Engineer: The target is a DUF2185 domain-containing protein from Pseudomonadota: MNPWPFSDPPNIAVIANKNFFTGDNWIAYVSHDEDDGGWQFHGPESNPSESDMVLVSLASIAEHDPNVCALADLPLGWRAWRDTKESIWQRAPA

The starting binder is a nanobody: QVQLQESGGGLVQAGGSLRLSCAASGSIPIDANVGWYRQAPGKQREFVAISVEEYTRYAGSVKGRFTISRDNAKNTVYLQMNSLEPEDTAVYYCNVWFDVDDYWGQGTQVTVSA

Co-folded model of the target and the binder:
Amino acid sequence: MNPWPFSDPPNIAVIANKNFFTGDNWIAYVSHDEDDGGWQFHGPESNPSESDMVLVSLASIAEHDPNVCALADLPLGWRAWRDTKESIWQRAPA
Amino acid sequence: QVQLQESGGGLVQAGGSLRLSCAASGSIPIDANVGWYRQAPGKQREFVAISVEEYTRYAGSVKGRFTISRDNAKNTVYLQMNSLEPEDTAVYYCNVWFDVDDYWGQGTQVTVSA
């Protein structure tokens, strides 16, 4: 078995969107925040509703969409995005 | 099915404090997301505070002034609001999210006068 790929513990809380879990949305944008070391997971919308914001465990994100594990080495202060659910992640400093 | 009822809103002068309560009609699971959101006239509903277990996140505009808490024995979520500013004027909504179920209260008006 492969170990947990993130340096963060699996049970840390991260910012996500309720609609990831209903199937109405998908993870298109990820940030690894320099100021608090936190993670944020967002959909493709440029103007999302803040009422959809939730805190979930990082493990539940990875279980829901295993492709985010490719970002386990994303440095602090960096962001990643993809054009579709099947696209390769692109990365840049935030 | 859970029903949420907010209370504790009202009119307060700038610099004052209010404590909002959100009473749930049934048990709130210990691992549920609980949160407070607000909507000022002509604006979109914005996040104020969310919490799950020991983790809490606040909007930057309220950090250090507002505190979310919960009393599991009373099935109640609280928002302590200190150092209130006129910009805090809004309808405040309680939210509980668990296992894809999304529960909202009807809102309580908070008005902060200069």

How does it sit?

Analyst: All structures and outcomes here come from computation, not experiment. Numbering is sequential along each chain, with no antibody scheme.

The binder's Asn33, Tyr37, Ile50 and Val52 line the target strand around Met53 to Leu55, and its framework covers target Glu50 and Ser51. In CDR2, Tyr55 rests on target Ile12 and Ala13, and Arg57 forms a salt bridge with target Asp36. In CDR3, Asn95, Trp97 and Asp102 gather around target Lys18.

Engineer: Binder Tyr55 lies against target Ile12 and Ala13, and binder Trp97 against target Lys18, Phe21, Val54 and Val56. What does changing tyrosine 55 to asparagine and tryptophan 97 to glutamate do to affinity?

Analyst: It sharply lowers predicted affinity, and the candidate cannot be placed reliably. A charge against that largely hydrophobic patch may be costly, but the two edits aren't separated.

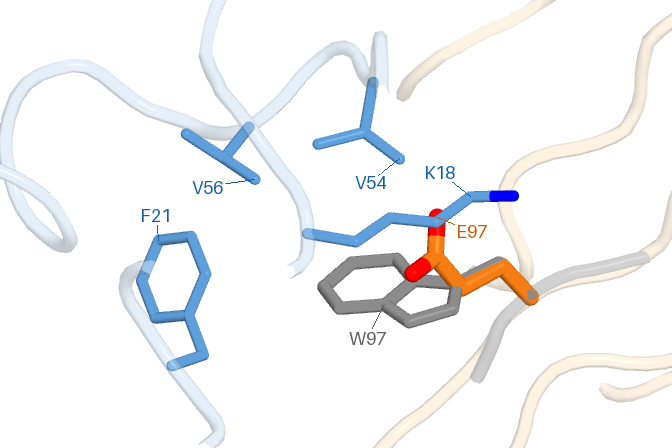
Tryptophan 97 to glutamate, overlaid on the earlier pose, with the old side chain gray, the new one orange, and target Lys18, Phe21, Val54 and Val56 blue. These views use one predicted model apiece and draw its polar contacts as dashes; the text counts only contacts that most of the models share.

Engineer: Binder Asn33 touches target Val54 and Leu55 and hydrogen-bonds to the latter's backbone. Were the binder to carry asparagine 33 to glutamine with tyrosine 55 to glutamine, how would it fare?

Analyst: Likely worse than the incumbent, which is still the starting design. No dependable pose emerges. The longer side chain at 33 might misplace the hydrogen bond, though either edit could be responsible.

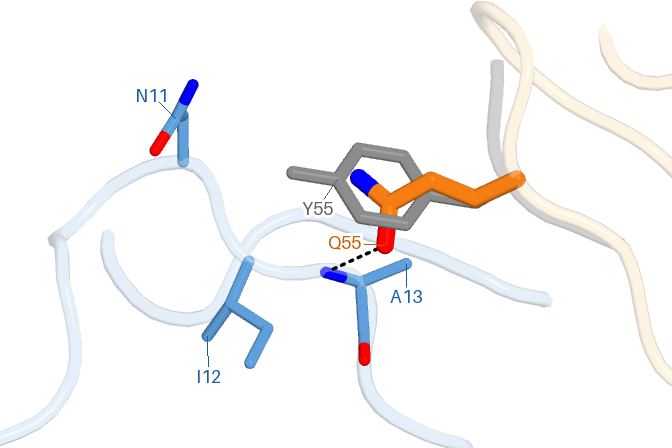
Tyrosine 55 to glutamine, with target Asn11, Ile12 and Ala13.

Engineer: Say what asparagine 33 to valine does to the interaction alongside threonine 56 to isoleucine. That threonine only grazes target Leu55.

Analyst: The pair is predicted to loosen it greatly, leaving the binder's placement uncertain. Valine's side chain cannot hydrogen-bond to the target strand, a plausible cause, though the isoleucine may contribute.

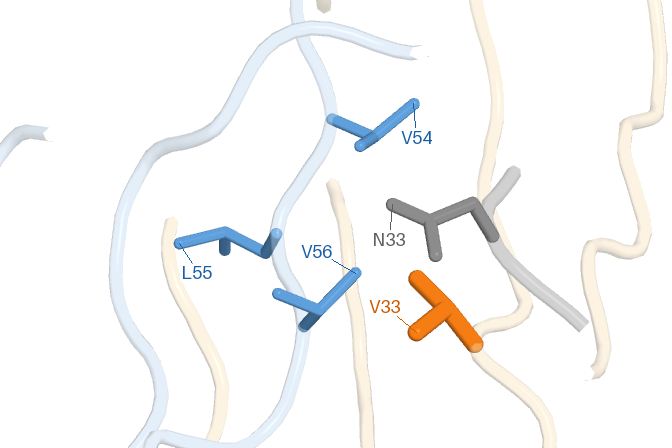
Asparagine 33 to valine, with target Val54, Leu55 and Val56.

Engineer: What does tyrosine 55 to aspartate alone do to affinity, taking the ring off target Ile12 and Ala13?

Analyst: Nothing meaningful; predicted affinity holds steady. Aspartate keeps only the Ala13 contact, and binder Arg57 loses its salt bridge to target Asp36. Neither ring nor bridge appears essential.

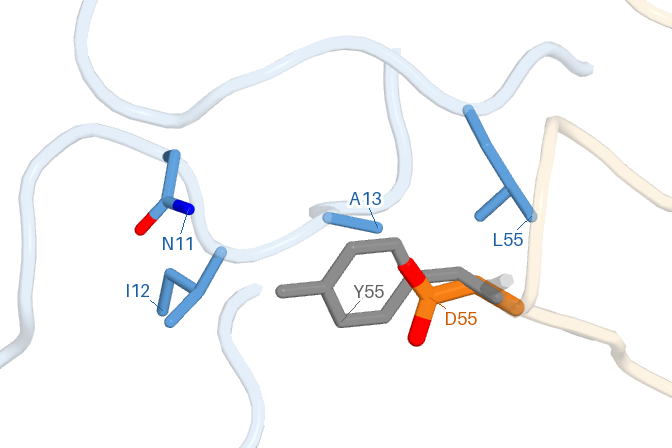
Tyrosine 55 to aspartate, with target Asn11, Ile12, Ala13 and Leu55.

Engineer: Binder Ser51 just brushes target Leu55. How would a candidate with serine 51 to isoleucine fare?

Analyst: Likely on par with the incumbent. Isoleucine finds no lasting contact, so its bulk seems unused. Binder Ile50 lets go of target Met53, and binder Tyr55 of target Ile12, at no evident cost.

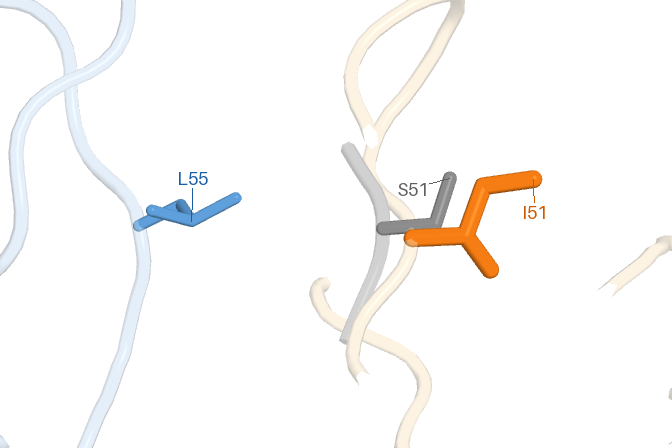
Serine 51 to isoleucine, with target Leu55.

Engineer: Back beside target Ile12 and Ala13, say what tyrosine 55 to histidine does to the interaction.

Analyst: Nothing notable; the modelled interaction holds, and the starting design stays. Histidine touches Ala13 and hydrogen-bonds to the backbone of target Asn11, perhaps offsetting the lost Ile12 contact. This position looks tolerant.

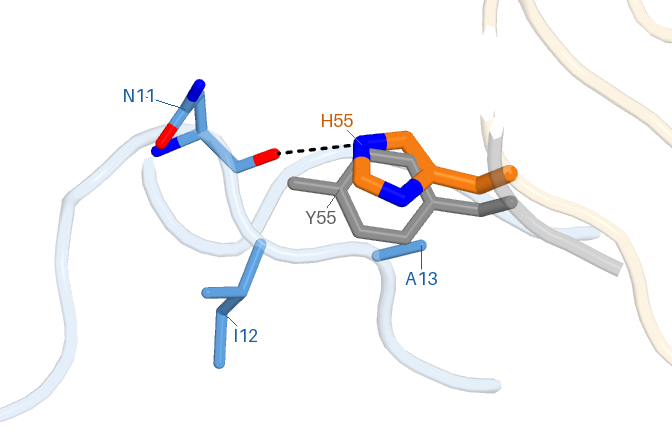
Tyrosine 55 to histidine, with target Asn11, Ile12 and Ala13.

Engineer: Binder Val52 leans on target Leu55 alone. What does valine 52 to arginine do to affinity?

Analyst: It raises predicted affinity, and this candidate becomes the incumbent. Arginine stretches along target Leu55, Val56 and Ser57, while binder Val100 leaves target Thr22. The gain probably comes from a longer side chain covering more of the strand.

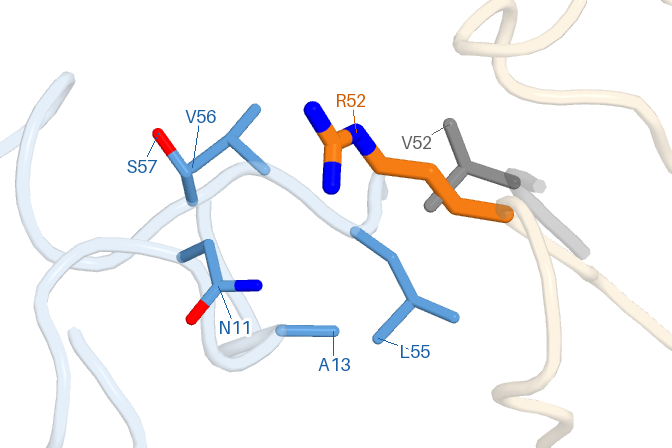
Valine 52 to arginine, with target Asn11, Ala13 and Leu55 to Ser57.

Engineer: Binder Arg52 now lies along that strand, and binder Asn95 hydrogen-bonds to target Lys18. How would arginine 52 to serine with asparagine 95 to valine fare?

Analyst: Likely far worse than the incumbent, with no trustworthy pose. Serine lacks arginine's reach, and valine's side chain cannot accept a hydrogen bond from lysine, so both may contribute.

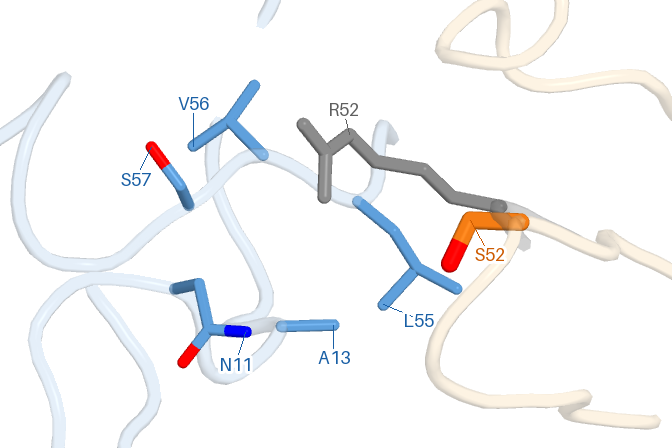
Arginine 52 to serine, overlaid on the earlier pose, with target Asn11, Ala13 and Leu55 to Ser57.

Engineer: Binder Val34 has no consistent contact with the target. Say what valine 34 to leucine does to the interaction.

Analyst: The interaction is expected to hold, and the edit isn't kept. Leucine doesn't engage the target either, which probably explains why this conservative swap matters so little.

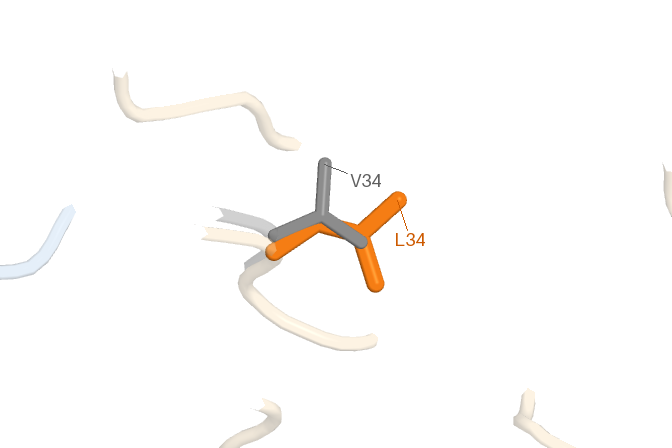
Valine 34 to leucine, with no target residue near enough to draw.

Engineer: What does serine 51 to phenylalanine with arginine 52 to serine do to affinity? The old serine skims target Leu55, and the arginine spans Leu55 to Ser57.

Analyst: It lowers computed affinity steeply. Binder Phe51 finds no stable partner, and Ser52 hardly reaches target Leu55. Binder Val100 also shifts from target Phe21 to Thr22. Lost strand coverage is a likely cause, though the bulky ring may add strain.

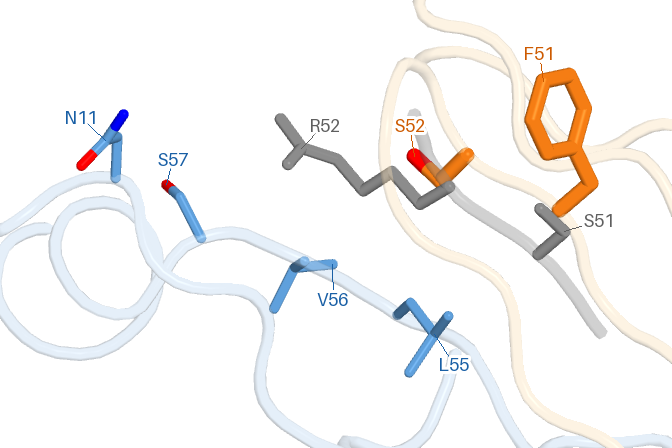
Arginine 52 to serine and serine 51 to phenylalanine, with target Asn11 and Leu55 to Ser57.

Engineer: Take arginine 52 to tyrosine, on that same strand, with asparagine 95 to aspartate, at the hydrogen bond to target Lys18. How would the binder fare?

Analyst: Likely worse than the incumbent. Tyrosine meets target Ala13, Leu55 and Val56 but misses Ser57, aspartate forms a salt bridge with Lys18, and binder Ile50 loses target Met53. These mixed changes don't clearly explain the decline.

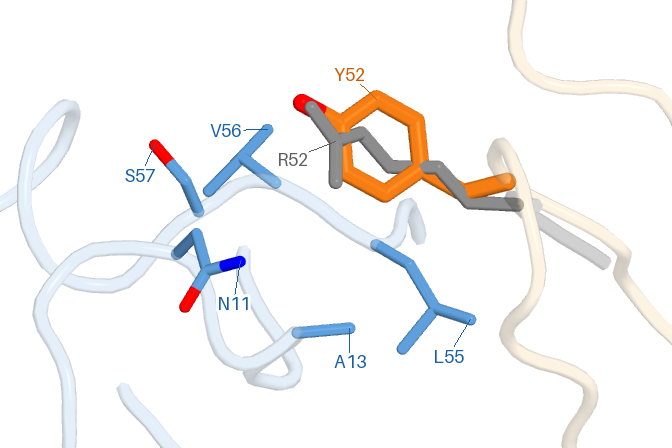
Arginine 52 to tyrosine, with target Asn11, Ala13 and Leu55 to Ser57.

Engineer: In the incumbent, Asn33 touches target Val54 and bonds to the Leu55 backbone, while binder Val100 rests on target Phe21. Say what asparagine 33 to serine with valine 100 to proline does.

Analyst: It tightens the predicted interaction, and both edits join Arg52 in the new incumbent. Serine keeps both of asparagine's contacts, while proline has no steady contact, so these contacts don't explain the gain. Proline may stiffen CDR3, but neither edit can take sole credit.

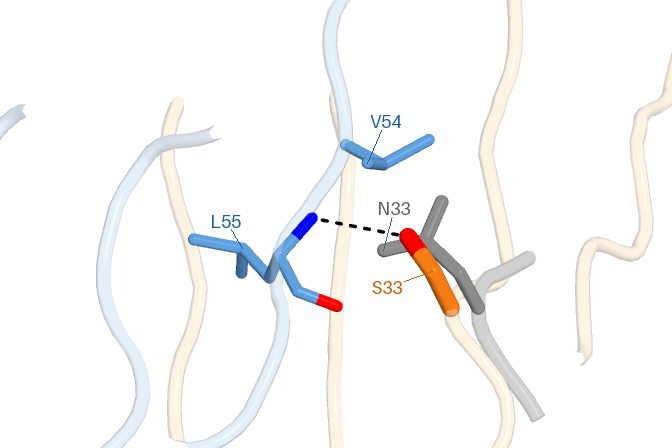
Asparagine 33 to serine, with target Val54 and Leu55.

Engineer: Binder Arg52 now touches target Ala13 as well as Leu55 to Ser57, and hydrogen-bonds to target Asn11. What does arginine 52 to lysine do to affinity?

Analyst: Nothing meaningful is predicted, so arginine stays. Lysine keeps the packing but drops the bonds to Asn11, and binder Glu53 loses its own bond there. That suggests a long, positive side chain matters more than those bonds.

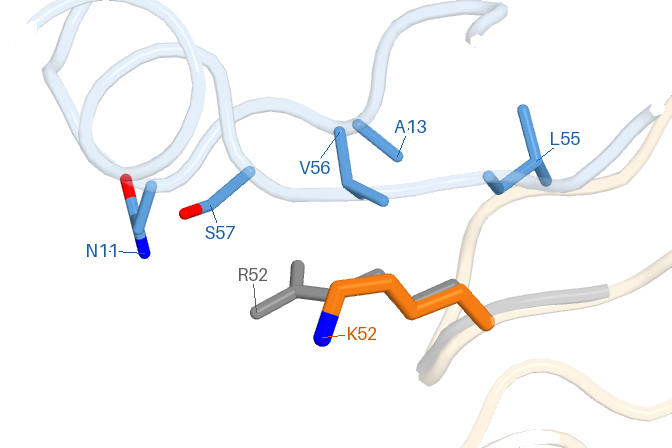
Arginine 52 to lysine, with target Asn11, Ala13 and Leu55 to Ser57.

Engineer: Binder Pro100 has no persistent partner on the target. Were the binder to carry proline 100 to glycine, how would it fare?

Analyst: Likely worse than the incumbent. Glycine makes only glancing contact with target Thr22. Proline restricts the backbone and glycine frees it, so the loss may reflect a floppier loop.

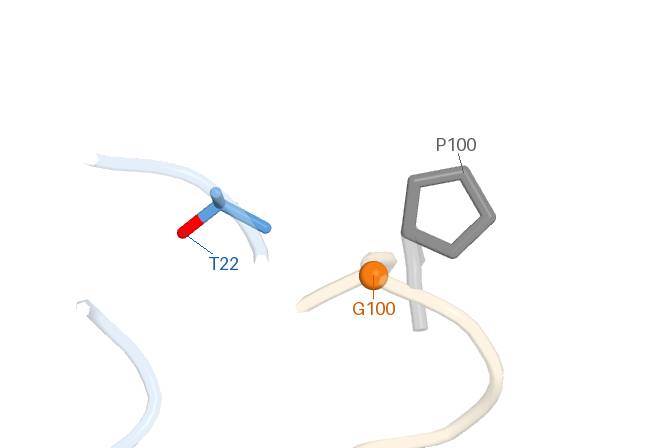
Proline 100 to glycine, with target Thr22.

Engineer: Binder Ser51 grazes target Leu55, and binder Asp102 lies against target Lys18 in a salt bridge. Say what serine 51 to valine with aspartate 102 to glutamate does.

Analyst: It loosens the modelled interaction, although both positions keep their contacts. Binder Ser33 gains target Leu55, but binder Ile50 loses target Met53, and binder Arg52 and Glu53 each lose a hydrogen bond to target Asn11. The larger side chains may shift the fit, though similar losses are tolerated in other candidates.

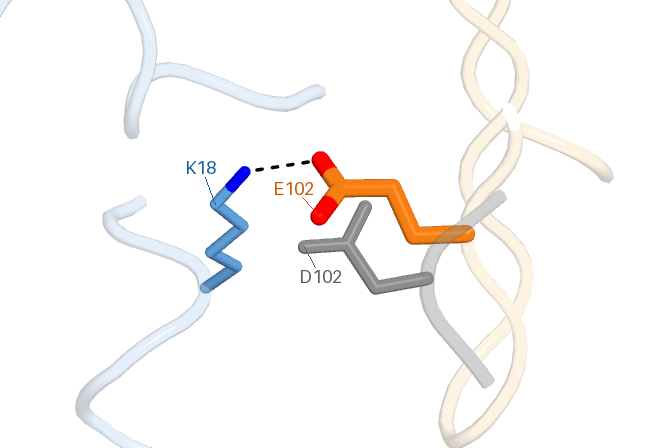
Aspartate 102 to glutamate, with target Lys18.

Engineer: Binder Ile50 covers target Met53 to Leu55, and binder Trp97 covers target Lys18, Phe21, Val54 and Val56. What does isoleucine 50 to leucine with tryptophan 97 to asparagine do to affinity?

Analyst: Predicted affinity holds steady, and the incumbent stays. Leucine keeps target Val54 and Leu55, asparagine keeps only Val54, and binder Asn95 loses its bond to target Lys18. Binder Ser33 gains target Leu55 and binder Arg57 bridges to target Asp36, which may compensate. The tryptophan appears replaceable, at least in this combination.

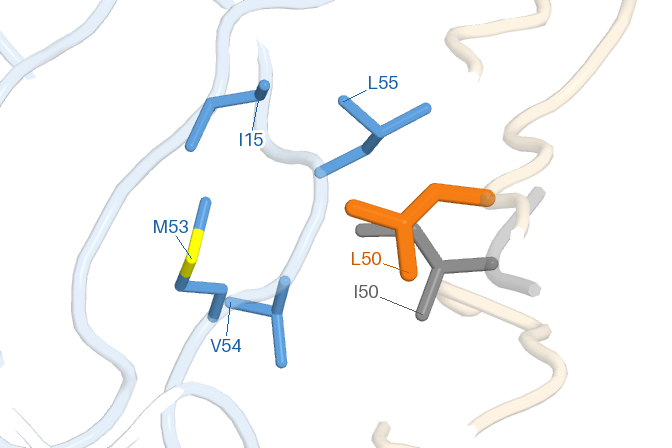
Isoleucine 50 to leucine, with target Ile15 and Met53 to Leu55.

Engineer: Which design is best overall?

Analyst: The one carrying valine 52 to arginine, asparagine 33 to serine and valine 100 to proline. It is predicted to bind far better than the start, with moderate confidence in its interface.

Its sequence is: QVQLQESGGGLVQAGGSLRLSCAASGSIPIDASVGWYRQAPGKQREFVAISREEYTRYAGSVKGRFTISRDNAKNTVYLQMNSLEPEDTAVYYCNVWFDPDDYWGQGTQVTVSA

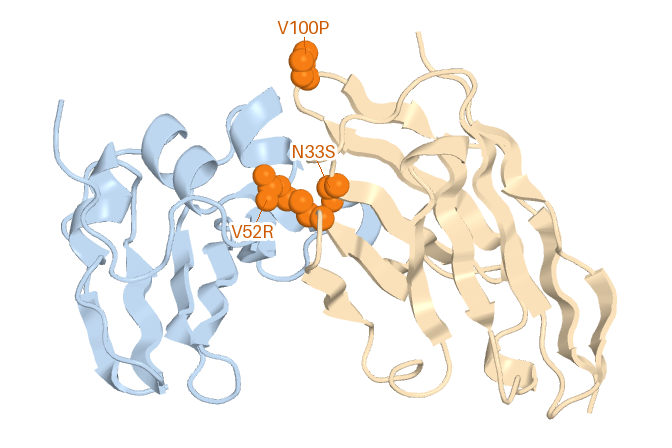
The whole final complex, with the target pale blue, the binder pale orange, and the changed binder side chains Ser33, Arg52 and Pro100 as orange spheres.

Engineer: What does this target want from a binder?

Analyst: The predictions favor covering the target strand from Met53 to Ser57. On the binder, that means a long, positive side chain at 52, arginine or lysine; a small hydrogen-bonding one at 33; and an aliphatic one at 50. Proline is favored over glycine at 100, possibly for stiffness.

The best design also keeps Asn95 and Asp102 as polar partners for target Lys18, and its aromatic Tyr37, Phe47 and Trp104 around target Glu50 and Ser51, though no candidate tests those aromatics. Binder position 55 accepts aspartate or histidine, and modest extra bulk at 34 or 51 adds nothing by itself.

The predictions discourage serine or tyrosine at 52, valine or glutamine at 33, valine or aspartate at 95, and glutamate at 97 or 102. Each of those appears only alongside another edit, so treat them as risks whose individual cost is unknown.